The target is the lipoprotein LpqH from Mycobacteriaceae: MPPGTAQVTINDHALPETHAVKCVPMGSLTAVTTGDSAVGTNAFVSNESALTAKSVNISNLGGFTGSFADGLQGAAGVTLQGYTYTIRGRAEGFDTDNASLRAVGTFTIKVAC

The starting antibody Fv, numbered sequentially along each chain: VH: EVQLQQSGAELVKAGASVKLSCPASGLTFSKSIMHWVKQRPEQGLEWIGRIQAESGKTKFDPKFQGKATITADTSSNTAYLQLSSLTSEDTAVYYCAREKFAPLAYWGQGTTLTVSS VL: DIQMTQSSSSFSVSLGDRVTITCKATEDLFNLLAWYQQKPGSAPRLLISGASKLQTGVPSRFSGSGSGKDYTLSITSLQTEDVATYYCQQVLELLTTFGGGTKLEIK

Structure prediction before any mutation:
Amino acid sequence: MPPGTAQVTINDHALPETHAVKCVPMGSLTAVTTGDSAVGTNAFVSNESALTAKSVNISNLGGFTGSFADGLQGAAGVTLQGYTYTIRGRAEGFDTDNASLRAVGTFTIKVAC
Amino acid sequence: EVQLQQSGAELVKAGASVKLSCPASGLTFSKSIMHWVKQRPEQGLEWIGRIQAESGKTKFDPKFQGKATITADTSSNTAYLQLSSLTSEDTAVYYCAREKFAPLAYWGQGTTLTVSS
Amino acid sequence: DIQMTQSSSSFSVSLGDRVTITCKATEDLFNLLAWYQQKPGSAPRLLISGASKLQTGVPSRFSGSGSGKDYTLSITSLQTEDVATYYCQQVLELLTTFGGGTKLEIK
């Protein structure tokens, strides 16, 4: 993938490619952002030892809002190939059209930093 | 203490239906994701499907589409597995399980189903 | 659907052996892989989550490793109580799948 691009899939529905990408190293953590706080994703990955996903927040994408947080809810893993992260798993939250009920959302976040 | 106390053994005629129960205690059932797993005699584990107890939303292995129905009753904290049009291939032990952060951390003791001709 | 293969259906082992059980997936699991132990007449027991995280109460002689498509469960200094069947499970997708199992038998 070209640097500065992302492709996000929510509940097996691939969303349009986006260039709203920000990757910020913070010591052993890297913050990986797509879109913005209203419509987008924000993830923290760690390379302190093995590469691991620490959190993923999904805001109103693919009709879903929810989060993964390591040790608290959901499950996720991450790989890095070249400059491209692939973060994949499931988050707990709600579907936009049924916000009164908890739902599980699956995600794949592919971001070329 | 989490306990999944599955219903007792069943002997059922081929062609009939059966509904197996998995009462749960020691957990917040409405927040649970419950799974059902089949194991034929001397065979491996086969995943049947899962249910999100609060919403009733399910997912099944395609092999069990049309064979299995999974429901949950949050008032009784019980998950159910219904199997239809029973054949000898349905003779197995059926486990219920609760996931915790994805893997199946808590298991019932299993219910033996025997399908007779 | 992700298929899981355990290359050996059984091993003949001796007490005190180091035993290695392998599990191969058709797709990268991102370490979202679990291992279970099942003794005859009993339900499976979760041993390892996240490919390498040992569950509470599981002896330290058990360990998990691997990445991508290839994962390993290891038992150092095999004990009598470790004679069982071991299953891997991919938990990446909601449509989860088990490996075929690997049974340990005493020589």

All structures and effects on binding described here are computer predictions rather than measurements.

Q: What does heavy F101→L do in CDR-H3?

A: It outperforms the start in silico and becomes the working design. Leucine rests against the same target loop residues as phenylalanine, G71, L72 and Q73, while light L32 gains contact with target A75. The smaller hydrophobic side chain may let the neighboring light chain settle closer.

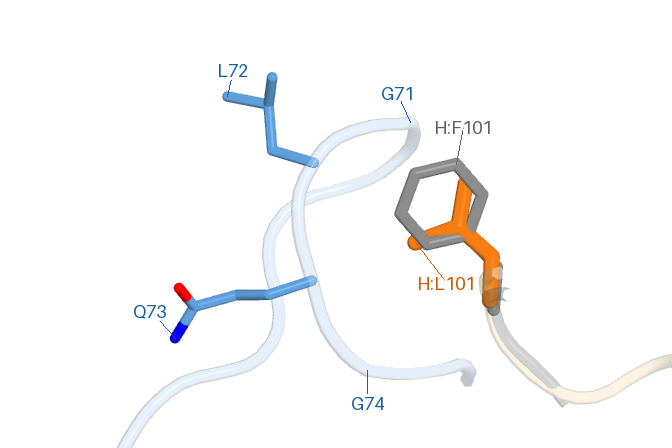
Heavy F101→L beside target G71 to G74, with the old side chain gray, the new one orange and target residues blue. Dashes in these pictures mark polar contacts in a single prediction; the text goes by what most predictions agree on, which may be fewer bonds.

Q: How does heavy L101→S + light L32→S + light K53→R + light L92→W fare?

A: It is predicted to be very damaging. Previously, heavy L101 covered target G71 to Q73, light L32 met target A75 and A76, light K53 paired with target D70, and light L92 lay against target R88. The variant cannot be placed reliably. The serines give up hydrophobic surface and tryptophan adds bulk, but no single swap can be blamed.

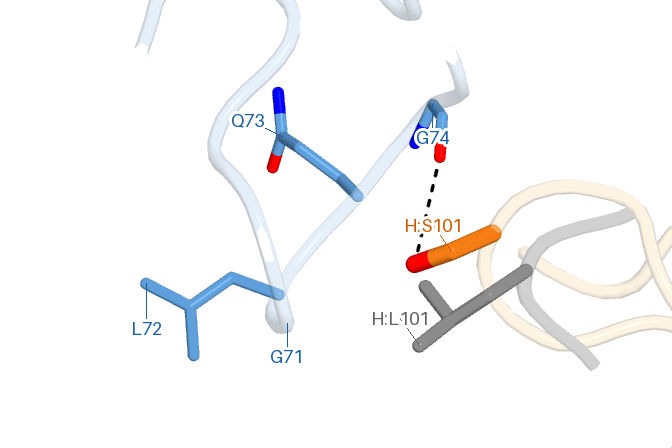
Heavy L101→S beside target G71, L72, Q73 and G74.

Q: What about heavy I33→V + heavy R50→K + heavy K57→F + light L92→N?

A: This combination is expected to hurt badly. In the working design, heavy I33 grazes target V104, heavy R50 sits near the similarly charged target R90, and heavy K57 has no stable partner. The variant's position on the target is uncertain. Losing light L92's hydrophobic contact with target R88 is one possible cause among several.

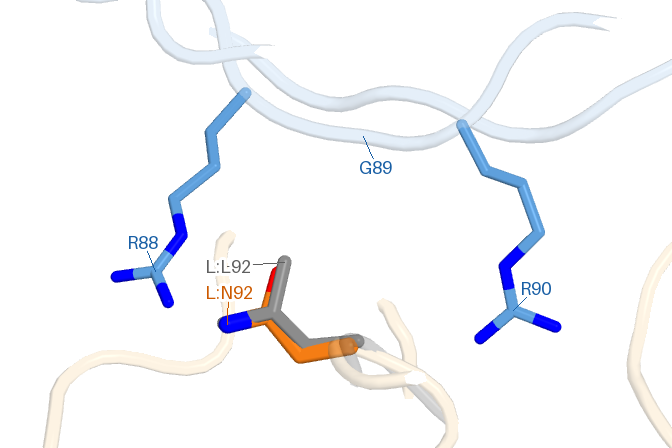
Light L92→N near target R88, G89 and R90, with the variant laid onto the earlier design's pose.

Q: Light L94 in CDR-L3 lies against target R90 and T106. What follows from light L94→E?

A: Predicted affinity falls sharply. Glutamate keeps the contact with target T106 but loses target R90, forming no salt bridge. This spot seems to want a nonpolar surface against the arginine, which already has an acidic partner in heavy E99.

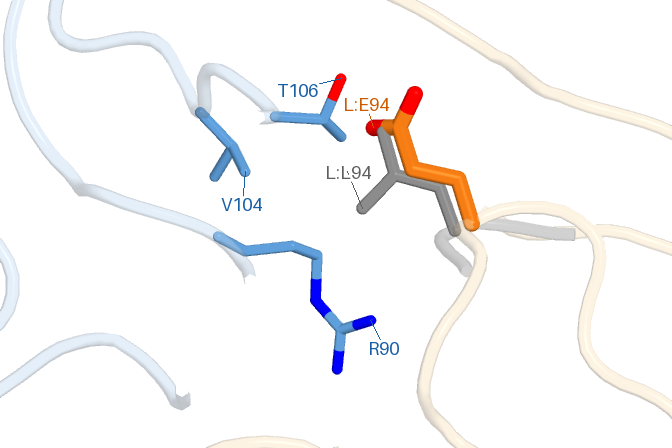
Light L94→E near target R90, V104 and T106.

Q: What happens in CDR-L1 with light F30→T?

A: The variant underperforms by a wide margin in silico. Phenylalanine spans target strand residues G77, V78, T79, T86 and R88, whereas threonine reaches only G77 to T79. Light L92 also loses its backbone hydrogen bond to target R90, and light L94 its packing there. A new salt bridge between heavy K57 and target D95 does not compensate.

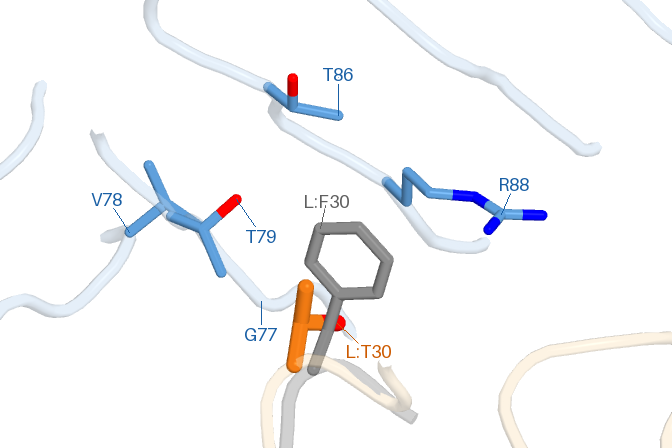
Light F30→T beside target G77, V78, T79, T86 and R88.

Q: And light F30→S?

A: This too is predicted to be very harmful. Serine touches only target G77, and heavy L101 loses target G71. Heavy K57 again pairs with target D95, and heavy K31 gains a backbone hydrogen bond to target R102. Both small replacements suggest that the ring's broad coverage matters more than these polar gains elsewhere.

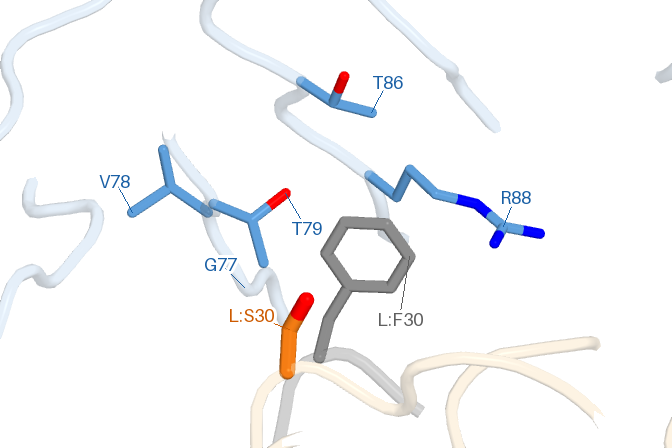
Light F30→S beside target G77, V78, T79, T86 and R88.

Q: What is the effect of heavy E99→L in CDR-H3?

A: It is expected to reduce affinity greatly. Glutamate forms a salt bridge with target R90, and with leucine no dependable binding arrangement emerges. The swap probably leaves the arginine's charge unbalanced, with the positive heavy R50 close by.

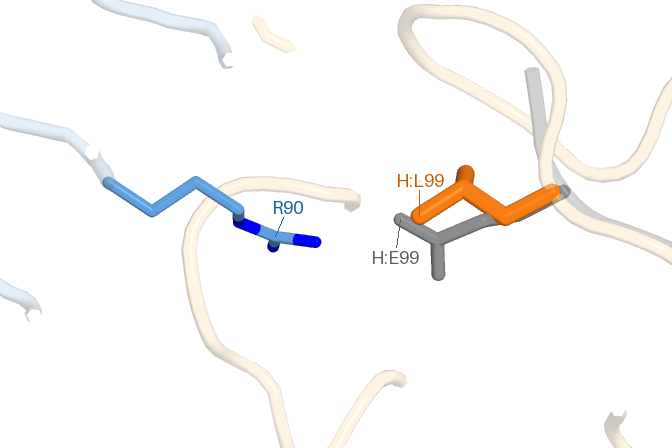
Heavy E99→L near target R90, with the variant laid onto the earlier design's pose.

Q: How does light E93→Y in CDR-L3 compare?

A: It falls far behind the working design in silico. The glutamate pairs with target R88, and in the starting complex its backbone also hydrogen bonds to target R90. The tyrosine variant has no clear placement. An aromatic ring can stack on arginine, but here that seems a poor substitute for a negative charge.

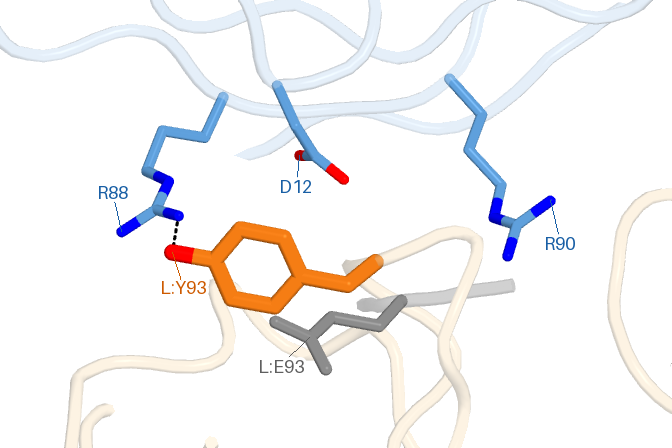
Light E93→Y near target D12, R88 and R90.

Q: Heavy A102 only brushes target A75 and R90. What comes of heavy A102→P?

A: The swap is predicted to be severely damaging, leaving the shape of the complex in doubt. Such faint contacts do not explain the loss. Proline restricts the backbone and removes its amide hydrogen, so it may distort the loop carrying heavy E99 and L101.

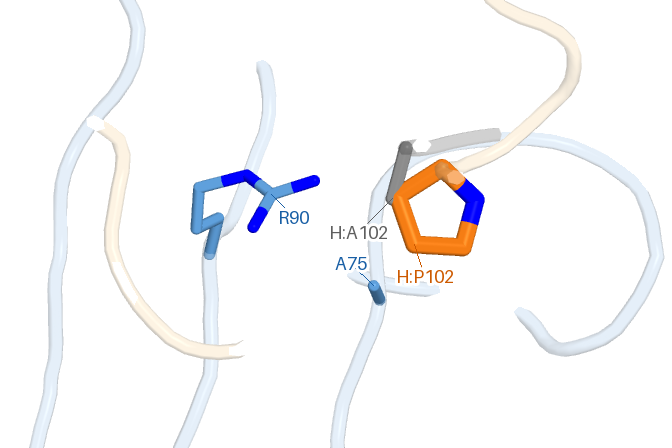
Heavy A102→P near target A75 and R90.

Q: What does heavy A53→V + heavy S55→N + heavy T58→K + light N31→K bring?

A: The set is expected to enhance affinity, and all of it enters the working design. In CDR-H2, heavy S55 only skimmed target L101 and R102, while asparagine presses against target L101 and hydrogen bonds to the backbone of target R102. Heavy E54 gains a hydrogen bond to that backbone too, and heavy Q52 adds contact with target A103 and a hydrogen bond to the backbone of target V104.

Heavy positions 53 and 58 make no lasting contact before or after, and light K31 newly grazes target A50. Asparagine's longer polar reach is a plausible explanation, though no variant isolates it.

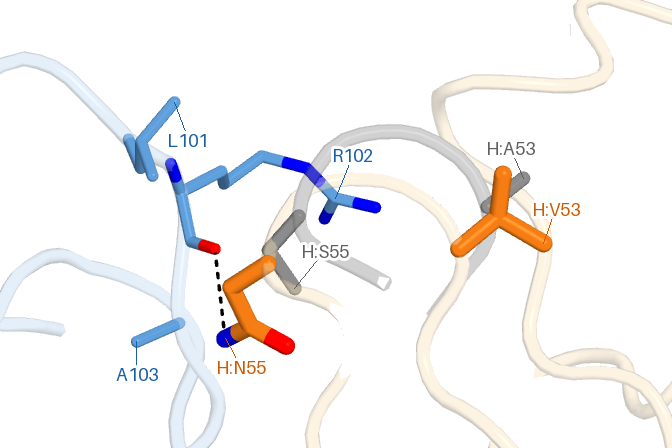
Heavy S55→N + heavy A53→V near target L101, R102 and A103.

Q: What does light L32→V do in CDR-L1?

A: It is expected to hurt. Leucine covers target A75 and A76, but the shorter valine reaches only A76. Hydrogen bonds from heavy Q52 to target V104 and from light L92 to target R90 also disappear. Leucine's length may help seat the whole antibody.

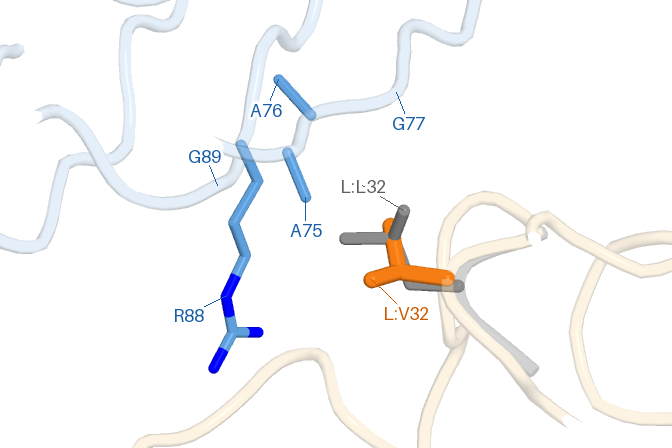
Light L32→V near target A75, A76, G77, R88 and G89.

Q: What about light L92→Y on its own?

A: It is predicted to be highly damaging. Leucine lies along target R88 while its backbone hydrogen bonds to target R90, and with tyrosine the complex cannot be modelled with confidence. The ring may fit poorly where the backbone must approach the target so closely.

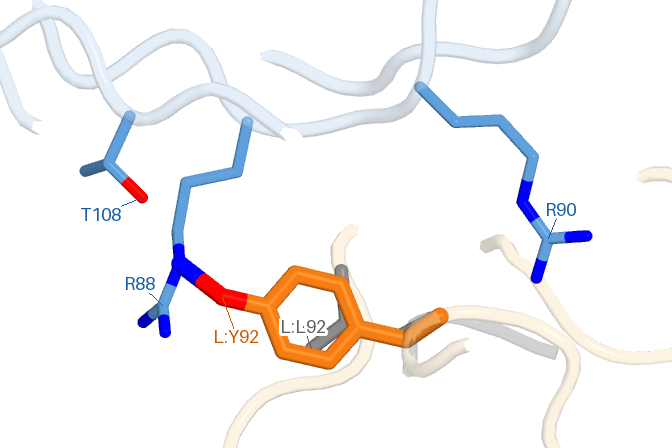
Light L92→Y near target R88, R90 and T108.

Q: How does heavy I33→L + light F30→Y + light L32→F + light L94→Y perform?

A: It underperforms heavily in silico, with no trustworthy placement. Heavy I33 had only a faint contact with target V104, but the light swaps enlarge side chains already resting on the target: light F30 on the G77 to T79 strand, light L32 on A75 and A76, and light L94 on R90 and T106. Crowding is plausible, although its source is unresolved.

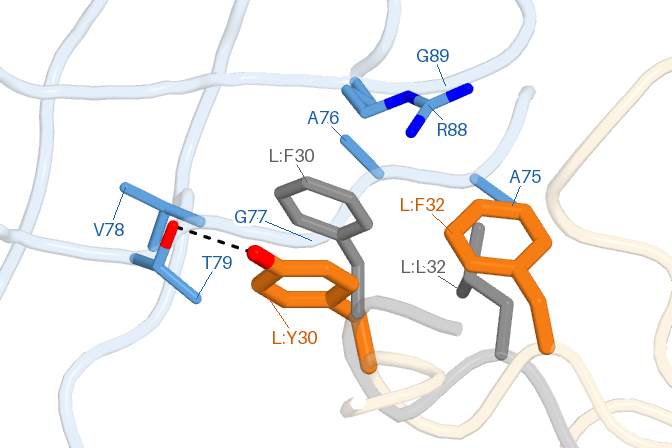
Light F30→Y + light L32→F near target A75 to T79, R88 and G89.

Q: And heavy L101→I + light F30→I + light L92→V + light L94→R?

A: A large drop in affinity is predicted, and the variant finds no convincing position. The first three swaps stay hydrophobic but put branching close to the backbone, reshaping the surfaces that met target G71 and Q73, G77 to T79, and R88. The last puts a positive charge where leucine touched target R90. Either poor fit or repulsion could be responsible.

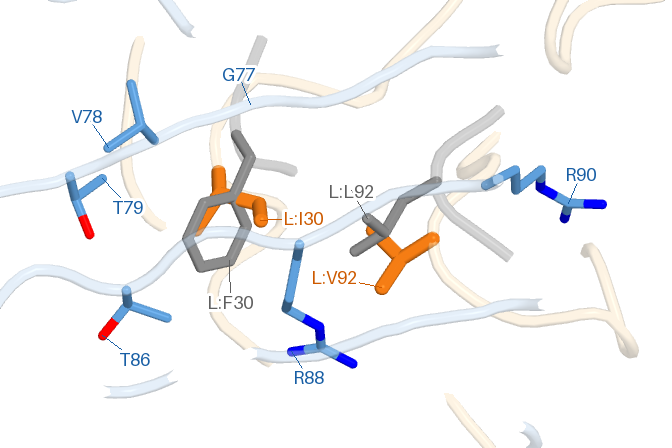
Light F30→I + light L92→V near target G77 to T79, T86, R88 and R90.

Q: What follows from light D28→R in CDR-L1?

A: It is predicted to be harmful. Aspartate just reaches target T79, arginine has no consistent partner, and heavy Q52 loses contact with target A103. These changes explain little, though added positive charge may be unwelcome on this arginine-rich target face.

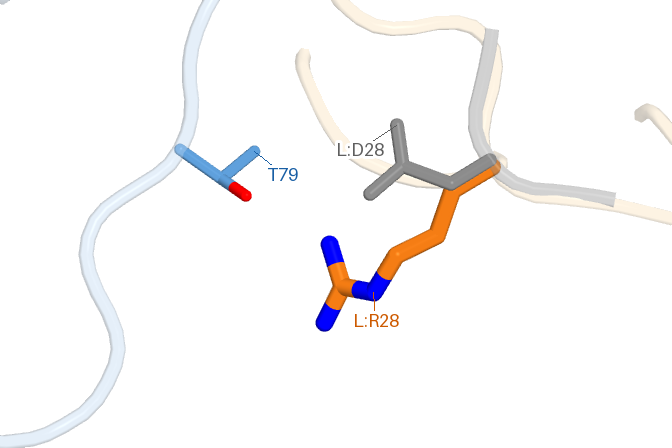
Light D28→R near target T79.

Q: What happens with heavy Q52→H + heavy N55→S + heavy L101→F + light K31→N?

A: The variant is expected to hurt considerably. Histidine leans on target R102, giving up glutamine's contacts with target A103 and V104. The other swaps restore starting residues: heavy S55 only skims target R102, heavy F101 covers target G71 to Q73 where leucine now meets G71 and Q73, and light N31 leaves target A50. Heavy positions 52, 54 and 55 all lose their hydrogen bonds to the target backbone, which may account for the decline, but the swaps cannot be judged separately.

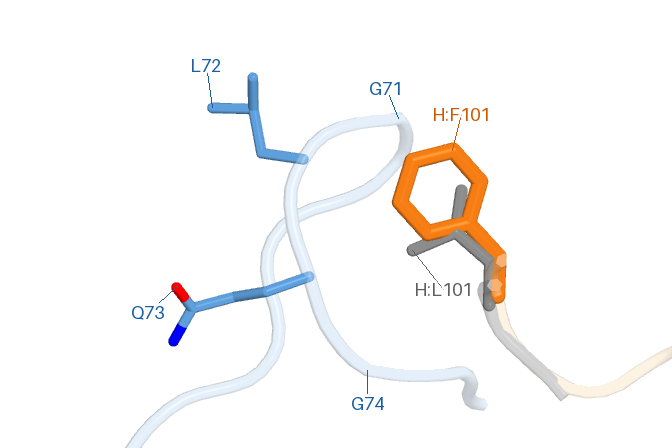
Heavy L101→F beside target G71, L72, Q73 and G74.

Q: What does heavy Q52→E do in CDR-H2?

A: It is predicted to be advantageous and joins the working design. Glutamate, similar in shape to glutamine, still touches target V104 and hydrogen bonds to its backbone, though contact with target A103 is lost. The contacts alone do not explain the gain. A carboxylate may accept that hydrogen bond more strongly or suit the nearby target R102, although it forms no salt bridge.

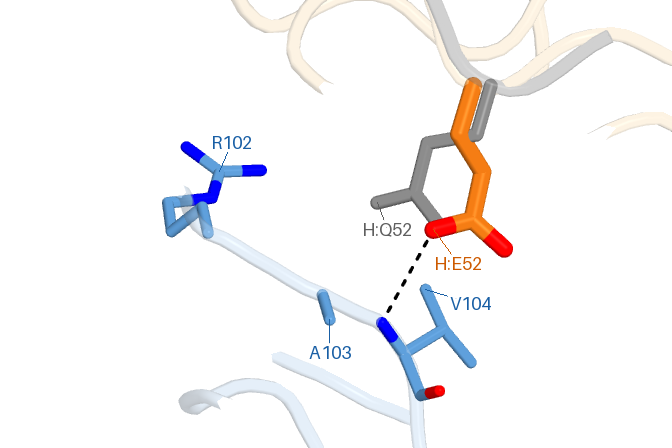
Heavy Q52→E near target R102, A103 and V104.

Q: Which design is best overall?

A: This last variant, which far outperforms the start in silico and has a confidently predicted interface. It carries heavy Q52→E + heavy A53→V + heavy S55→N + heavy T58→K + heavy F101→L + light N31→K.

Its sequence is: VH: EVQLQQSGAELVKAGASVKLSCPASGLTFSKSIMHWVKQRPEQGLEWIGRIEVENGKKKFDPKFQGKATITADTSSNTAYLQLSSLTSEDTAVYYCAREKLAPLAYWGQGTTLTVSS VL: DIQMTQSSSSFSVSLGDRVTITCKATEDLFKLLAWYQQKPGSAPRLLISGASKLQTGVPSRFSGSGSGKDYTLSITSLQTEDVATYYCQQVLELLTTFGGGTKLEIK

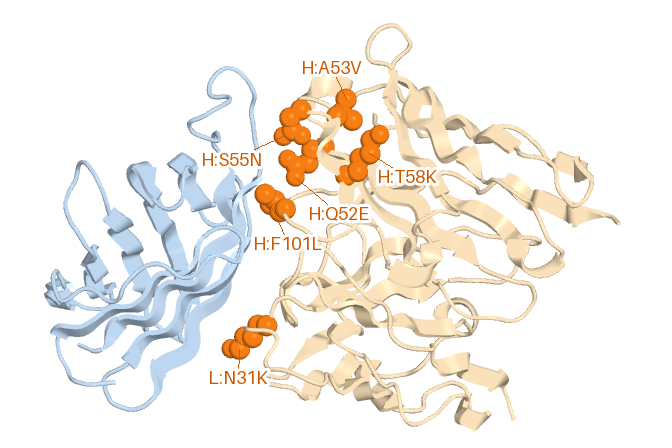
The final complex, with the target pale blue, the binder pale orange and side chains that differ from the start as orange spheres.

Q: What does this target want from a binder?

A: The predictions favor acidic partners for the target's strand arginines: heavy E99 for R90 and light E93 for R88. Around them they favor well-fitted hydrophobic side chains, with phenylalanine at light 30 spanning the target strands and leucines at light 32, 92 and 94 and heavy 101. Along target R102 to V104, they favor polar side chains that hydrogen bond to the backbone, as heavy E52, E54 and N55 do.

They argue against removing either arginine's acidic partner, shrinking light F30 or L32, and introducing tyrosine at light 92, glutamate at light 94, arginine at light 28 or proline at heavy 102.